# Designing a minibinder for the chaperone FliS

The target is the flagellar secretion chaperone FliS from Nitrospirota. The site is largely helical, mixing nonpolar side chains with polar and charged ones, and includes an adjoining loop. The binder, 65 residues long, meets it with two helices and a C-terminal tail.

Target sequence: MDITQYKKTVLVTTDRVQIVYMLYEGALNHLKIARKKIENGDMISKGQHFSKATLIISELSNVLDMEKGGEISRNLRSLYEYVLQRLLYANLNNDIKAIEDSERVIETLKSGWKEMMEGIKQKQPDNRVRVGA

Starting binder sequence: STEEKKKEFIELLSRIIDVLKKMEEAEEEGDDDEIDELDEELDELLKKLPKAIKDFFIENPEEFY

In silico complex, binder last:
Amino acid sequence: MDITQYKKTVLVTTDRVQIVYMLYEGALNHLKIARKKIENGDMISKGQHFSKATLIISELSNVLDMEKGGEISRNLRSLYEYVLQRLLYANLNNDIKAIEDSERVIETLKSGWKEMMEGIKQKQPDNRVRVGA
Amino acid sequence: STEEKKKEFIELLSRIIDVLKKMEEAEEEGDDDEIDELDEELDELLKKLPKAIKDFFIENPEEFY
């Protein structure tokens, strides 16, 4: 196996995982702002931030590989659907608890992707010195 | 192994989904005591999710996206 090809494959995998992690962070950031806008009475900005968080989660759901992921991808989509329903409810009712329900799920998923990124970096051997053998 | 980690991940996700559906039903019925019980169960299940994601995805990083 060519070390250059292995390194290239690992980098592509890391980029994909990083993108998903950043999307979770973006969604959480919009929800944090939406919560503050509810508290400040700024309903237009609140709605804009809910819309952006909703678009992020919807995109994550839409790009799931249902063929490769099978039952796991179907369950993840169901979990995203729950989040989307809670975000809709939160936006319609200015409901802080529904925001928190959504954030709890998204934060948990983000933590899993973060741990995965850290695990992939530990497996990456691209700077190892080759030993004659 | 990968199959064991896949099974564990599926079971955890399936239980989370089941709890969420029951919470939705309890909310429609206004059963606050059941909502609180299910919420506590959900918290415990969610605590397990980051490790399950890491353990499975490290061996199968392209399987979902």
């Amino acid at each position: 196996m060519d070390i250059t090809q292995y390194k290239k494959t690992v980098l592509v995998t890391t980029d994909r995982v990083q993108i998903v992690y950043m999307l979770y962070e973006g969604a959480l950031n919009h929800l944090k702002i939406a919560r503050k806008k509810i508290e400040n009475g700024d309903m237009i900005s609140k709605g804009q931030h809910f819309s952006k968080a909703t678009l992020i989660i919807s995109e994550l759901s839409n790009v799931l590989d249902m063929e490769k992921g099978g039952e796991i991808s179907r369950n993840l989509r169901s979990l995203y659907e729950y989040v989307l329903q809670r975000l809709l409810y939160a936006n319609l009712n200015n409901d802080i608890k529904a925001i928190e329900d959504s954030e709890r799920v998204i934060e948990t998923l983000k933590s899993g992707w973060k741990e995965m990124m850290e695990g992939i970096k530990q497996k990456q051997p691209d700077n190892r010195v080759r030993v004659g053998a | 192994s990968t199959e064991e980690k896949k099974k564990e991940f599926i079971e955890l996700l399936s239980r989370i989904i089941d709890v969420l559906k029951k919470m939705e039903e309890a909310e429609e019925e206004g059963d606050d005591d059941e909502i609180d019980e299910l919420d506590e169960e959900l918290d415990e299940l969610l605590k397990k999710l980051p490790k399950a994601i890491k353990d499975f995805f490290i061996e199968n990083p392209e399987e979902f996206y």

All structures and effects on binding here are computed, not measured, and may be mistaken. Each mutant is made from the incumbent, the best design so far, and compared with it. Substitutions are always in the binder, and target residues are marked as such.

## The tail and the flanks of the helices

Mutant 1. What does Y65I do? The binder's terminal tyrosine lies among target V20, L60, V63, L64 and W113, and hydrogen-bonds to target Y80 and the backbone of target L60.

Result: Predicted binding is essentially unchanged, and the starting design stays. I65 leaves the pocket for target R16, and the tail loses its backbone hydrogen bonds to target D65 and G69. The contacts do not explain why this costs so little.

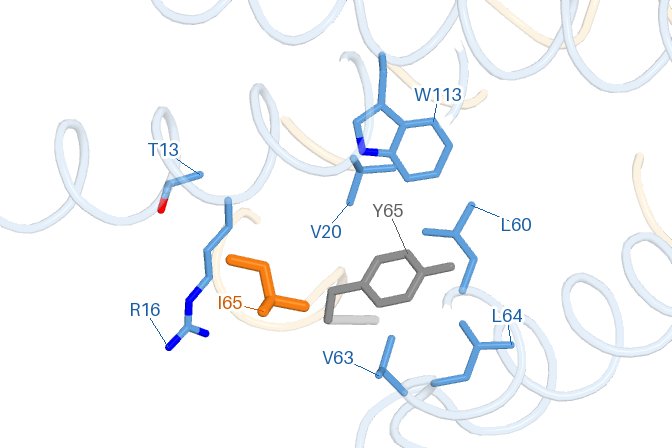
Y65I near target R16, V20, L60 and W113, with the old side chain gray, the new one orange and target residues blue. Only one of the repeated predictions is pictured each time, with dashes for its possible hydrogen bonds; the description keeps to bonds found in a majority of the models.

Mutant 2. How does D39I/Y65V fare? D39, on helix 2, forms a salt bridge with target R104, while Y65 fills the pocket beside target W113.

Result: It scores below the incumbent. Its placement on the target is too uncertain to assign contacts. Isoleucine cannot form the salt bridge, which may matter, but either substitution could be responsible.

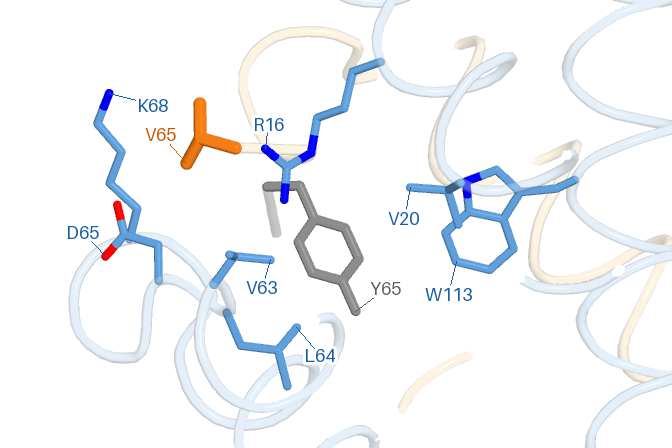
Y65V with target R16, V20, V63, L64 and W113.

Mutant 3. What follows from L20G/E27N, both on helix 1? L20 rests against target Y82, and E27 has no consistent partner.

Result: Predicted binding is greatly reduced, and no reliable bound arrangement emerges. Glycine removes a nonpolar side chain and tends to destabilize helices, making it a plausible cause, though E27N may contribute.

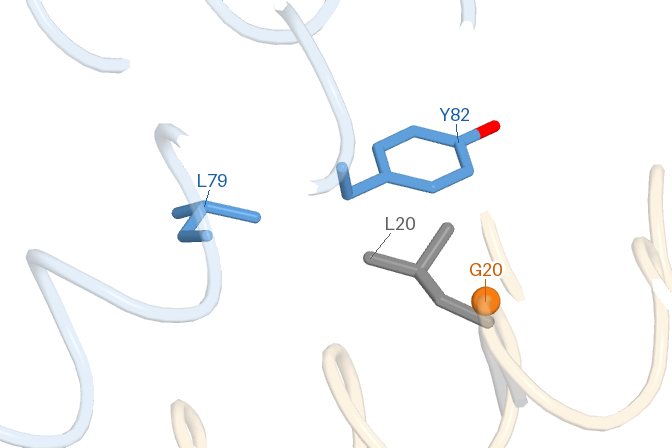
L20G with target L79 and Y82.

Mutant 4. What about Y65F? It keeps the ring of the pocket tyrosine and drops the hydroxyl, a hydrogen-bonding group, near target L60 and Y80.

Result: The mutant scores level with the incumbent and is not kept. F65 touches only target R16 and V20, and the tail's backbone bonds to target D65 and G69 disappear again. The starting design apparently depends little on this tail arrangement.

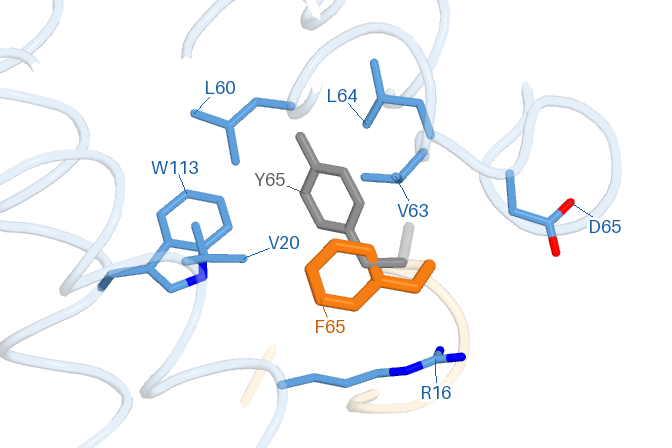
Y65F with target R16, V20, L60 and W113.

Mutant 5. What is the effect of E62Y? This tail glutamate only grazes target T13, R16 and K68.

Result: Predicted binding is about the same, so the incumbent stays. Y62 finds no lasting partner, and binder P61 loses contact with target T13. Probably neither side chain contributes much here.

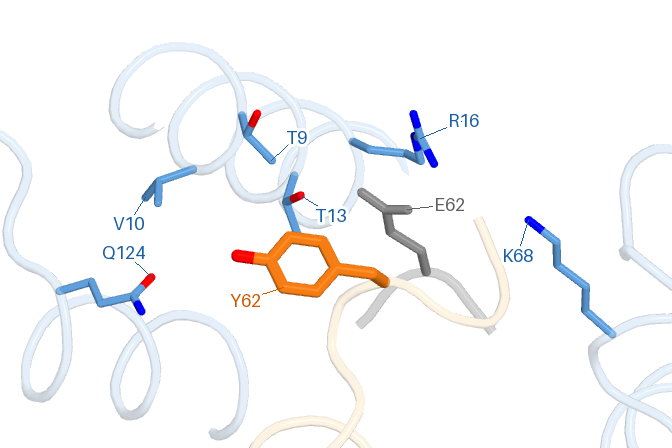
E62Y with target T13, R16 and K68.

Mutant 6. How does the design respond to P50K? The proline sits in helix 2 against target T108 and S111.

Result: The substitution is predicted to impair binding. K50 keeps target S111 and forms a salt bridge with target E115, but leaves target T108. Helix 1 also gains contacts, including a salt bridge from E27 to target K97. Proline's compact fit may be worth more than these additions, since exposed charge pairs must compete with water.

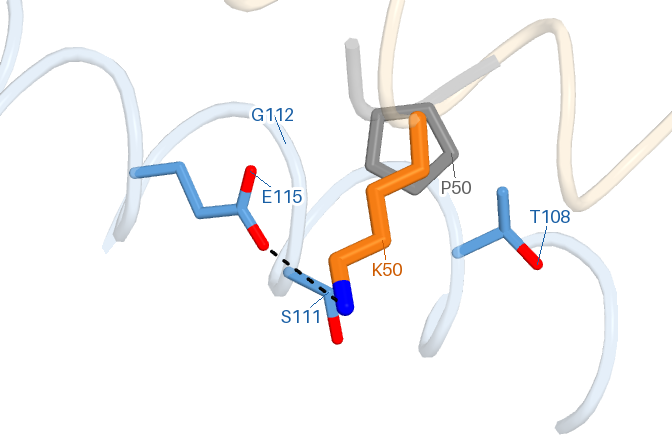
P50K with target T108, S111 and E115.

## Helix 1 and the region around the tail

Mutant 7. What happens with E24L/E63A? E24, on helix 1, brushes target Q85. In the tail, E63 leans on target K68 and shares a backbone hydrogen bond with target G69.

Result: Predicted binding is improved, and this mutant becomes the incumbent. L24 lies against target Y82 and R86, while A63 keeps the backbone bond but lets go of target K68. Binder L13 loses target L76, and P61 loses target T13. Leucine plausibly extends the nonpolar face of helix 1, although the gain cannot be assigned to either substitution alone.

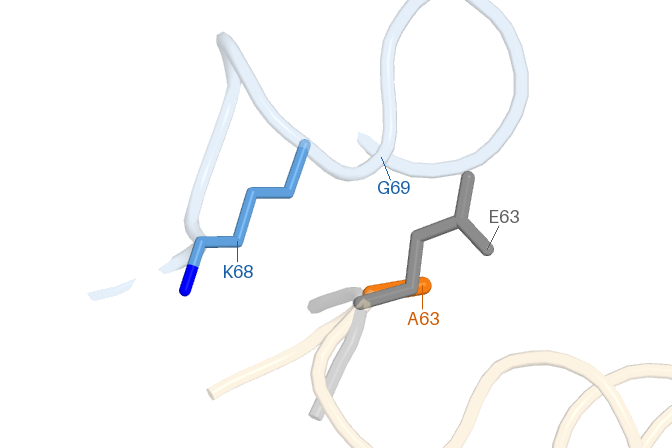
E63A with target K68 and G69.

Mutant 8. What does F57W/Y65Q do? In the incumbent, F57 on helix 2 nestles among target T13, V17, M116 and I120, and Y65 occupies its pocket.

Result: The pair scores below the incumbent. W57 retains only target M116 and I120, and Q65 trades the pocket for a backbone hydrogen bond with target R16. The tail also loses its bonds to target D65 and G69. Tryptophan may be too bulky, or glutamine too polar, for the space it inherits.

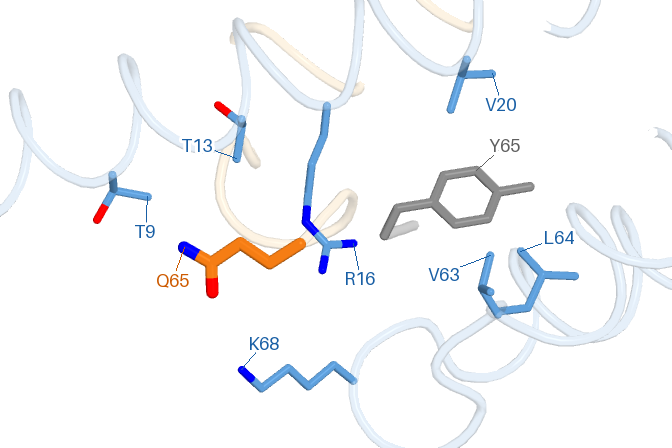
Y65Q with target R16, V20, V63 and L64.

Mutant 9. How does E62Y behave in this incumbent, where E62 forms a salt bridge with target K68?

Result: There is no clear change in predicted binding, and E62 stays. Y62 gives up the salt bridge and settles against target V12 and R16, perhaps exchanging one modest interaction for another.

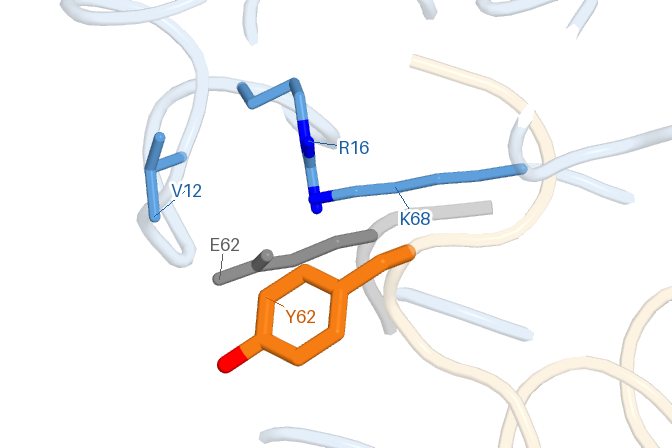
E62Y with target V12, R16 and K68.

Mutant 10. What comes of L13M/I58V? L13, on helix 1, contacts target I72 and N75, while I58, on helix 2, contacts target K123.

Result: It scores about even with the incumbent, and neither substitution is kept. M13 additionally reaches target L76, whereas the shorter V58 has no steady contact. The effects may both be small, or may cancel.

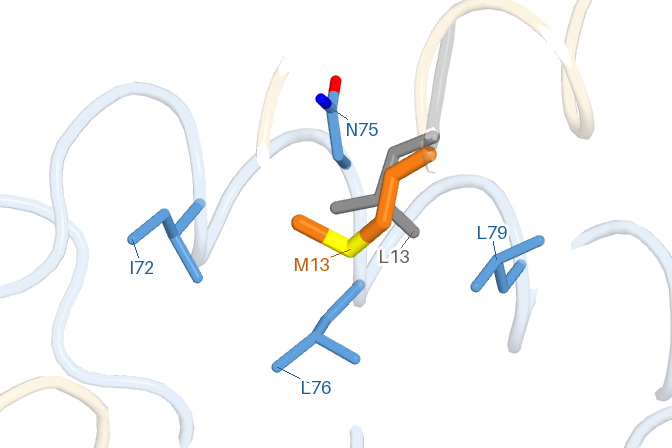
L13M with target I72, N75 and L76.

Mutant 11. What about L13Q, which puts an amide where leucine meets target I72 and N75?

Result: Predicted binding is greatly improved, and L13Q joins E24L/E63A in the incumbent. Q13 still lies against both residues and now hydrogen-bonds to target N75 and the backbone of target I72. Glutamine probably succeeds by preserving the packing while satisfying polar groups that leucine and methionine leave unpaired.

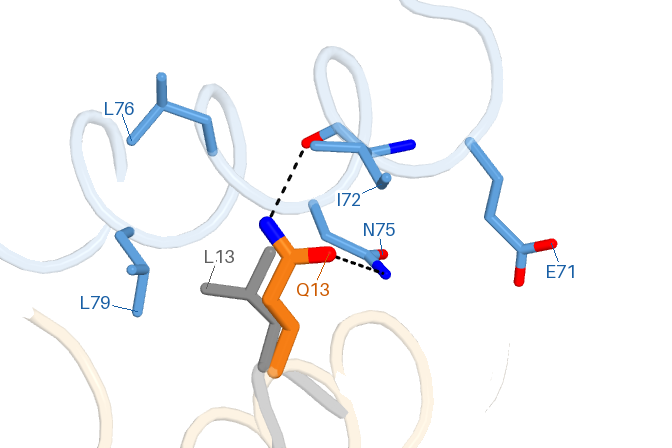
L13Q with target E71, I72, N75 and L76.

## Helix 2 and the cluster around target I72

Mutant 12. What is the effect of F9S/F57M? F9, on helix 1, touches target I72, and F57 spans target T13, V17, M116 and I120.

Result: The mutant scores far below the incumbent, and its position on the target cannot be modelled with confidence. Losing both rings likely removes packing that seats the binder, but their separate shares are unknown.

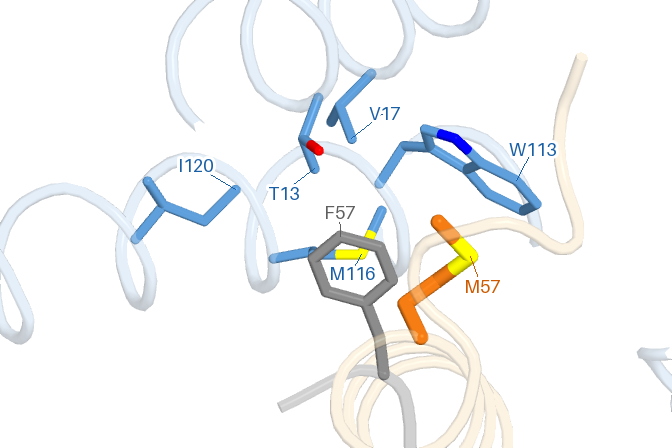
F57M with target T13, V17, M116 and I120.

Mutant 13. How does I10T/I58D fare? I10, on helix 1, contacts target E71 and I72, and I58 now rests on target G119.

Result: These substitutions are predicted to impair binding severely. T10 keeps the same partners and D58 forms a salt bridge with target K123, but the tail loses its links to target K68, G69 and S73. The new charge pair apparently cannot make up for less nonpolar surface and a disturbed tail. Either substitution could drive the loss.

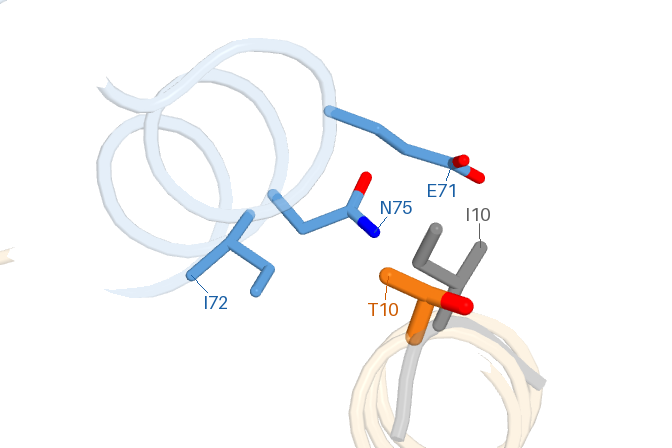
I10T with target E71, I72 and N75.

Mutant 14. What follows from F56W/F57N? On helix 2, F56 touches target I72, and F57 bridges target T13 and V17 to target M116 and I120.

Result: Predicted binding is sharply reduced. W56 still meets target I72, but N57 keeps only target M116. The tail's bonds to target D65 and G69 go, as does the contact of L24 with target R86. Every mutant replacing F57 has scored lower, suggesting that phenylalanine fits this patch, though each carries a second substitution.

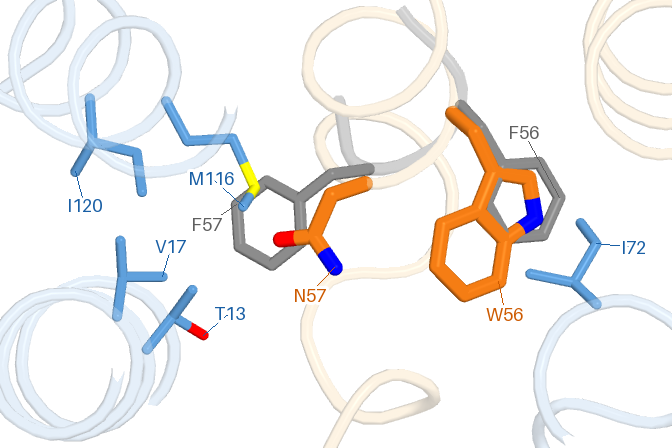
F56W/F57N with target T13, V17, I72, M116 and I120.

Mutant 15. What does L46Q/F56L do? L46, on helix 2, lies against target R104 and T108, and F56 against target I72.

Result: It scores far below the incumbent. Q46 hydrogen-bonds to target R104 and T108, while L56 scarcely reaches target I72. Helix 1 gains some contacts, but E27 loses a salt bridge to target R86, P50 loses target T108, and I53 loses target W113. The new bonds may not repay the cost of stripping water from glutamine, or the missing ring may loosen the packing.

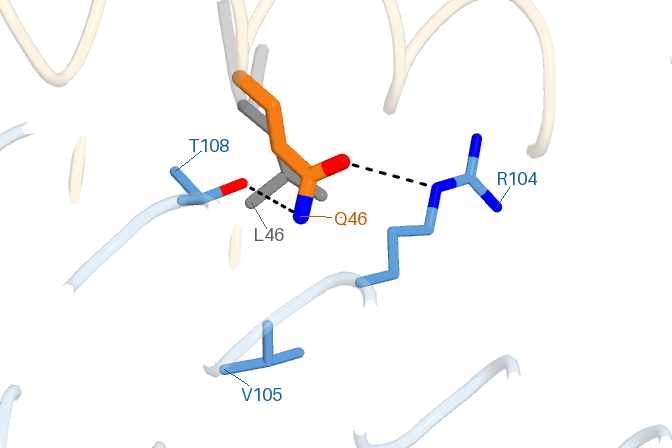
L46Q with target R104, V105 and T108.

Mutant 16. What happens with I35L/L46M, both on helix 2? I35 makes no regular contact with the target, and L46 touches target R104 and T108.

Result: This mutant scores above the incumbent and replaces it. M46 contacts target V105 and T108, and binder I17 gains target L79, a contact also seen in lower-scoring mutants. Flexible, nonpolar methionine may fit this surface better. L35 still has no target partner, but could help by stabilizing the helix.

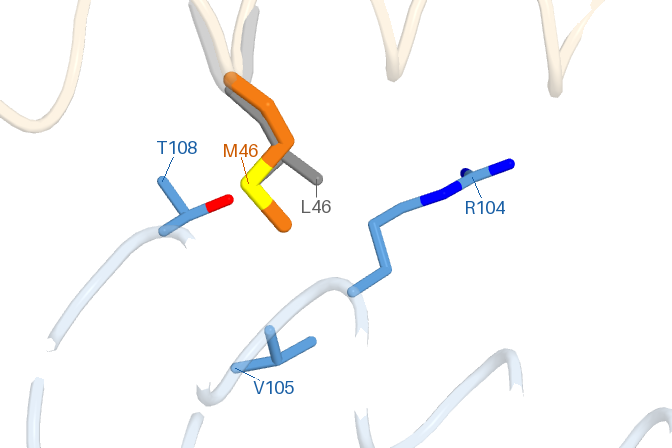
L46M with target R104, V105 and T108.

## The tail pocket

Mutant 17. What does Y65I do in this incumbent? Y65 still sits among target V20, L60, V63, L64 and W113, hydrogen-bonded to target L60 and Y80.

Result: Predicted binding is greatly reduced, so tyrosine stays. I65 only skims target R16, D65 and K68, and the tail loses backbone hydrogen bonds with target S73 and D65. The same substitution is neutral in the starting design. The pocket may matter more once the rest of the interface fits better, though the contacts alone do not explain the difference.

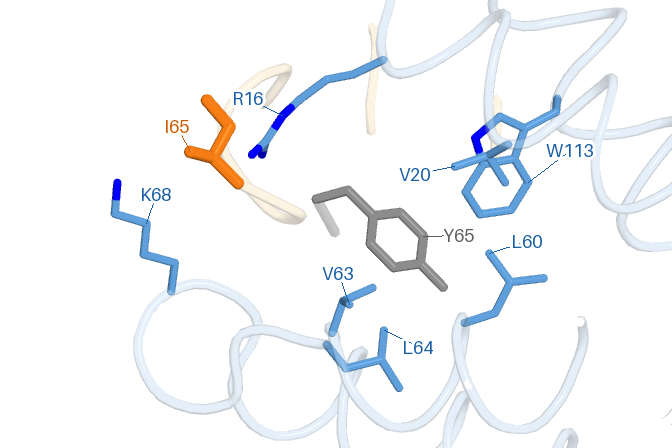
Y65I with target R16, V20, L60, K68 and W113.

## The whole interface

The best design is mutant 16, which carries L13Q/E24L/I35L/L46M/E63A. It scores far above the starting design, and its interface is predicted with confidence.

Final binder sequence: STEEKKKEFIELQSRIIDVLKKMLEAEEEGDDDELDELDEELDELMKKLPKAIKDFFIENPEAFY

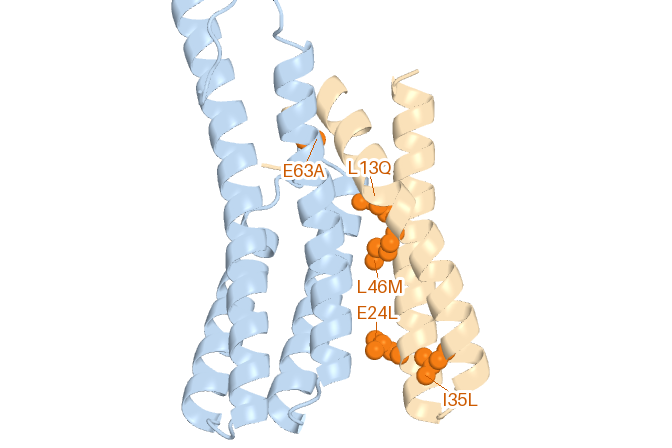
The final complex, with the target pale blue, the binder pale orange and side chains that differ from the start as orange spheres.

The predictions favor a mostly nonpolar binding face with a precisely placed polar side chain. The clearest evidence, from single substitutions, supports glutamine at binder position 13 for hydrogen bonds to target I72 and N75, proline over lysine at 50 beside target T108, and, in the improved design, tyrosine at 65 in the pocket by target W113 and Y80.

Paired substitutions suggest, less firmly, phenylalanine at 9 and 56 and isoleucine at 10 around target I72, with phenylalanine at 57 against target V17, M116 and I120. They also point to leucine at 20 and 24 along target Y82, methionine at 46 against target V105, a nonpolar residue at 58, and an acid at 39 facing target R104. Position 62 accepts either glutamate or tyrosine.

The predictions disfavor glycine within helix 1, replacing the phenylalanines at 9, 56 and 57, and giving up nonpolar packing to gain a salt bridge or hydrogen bond. New polar contacts look most useful where the surrounding packing survives.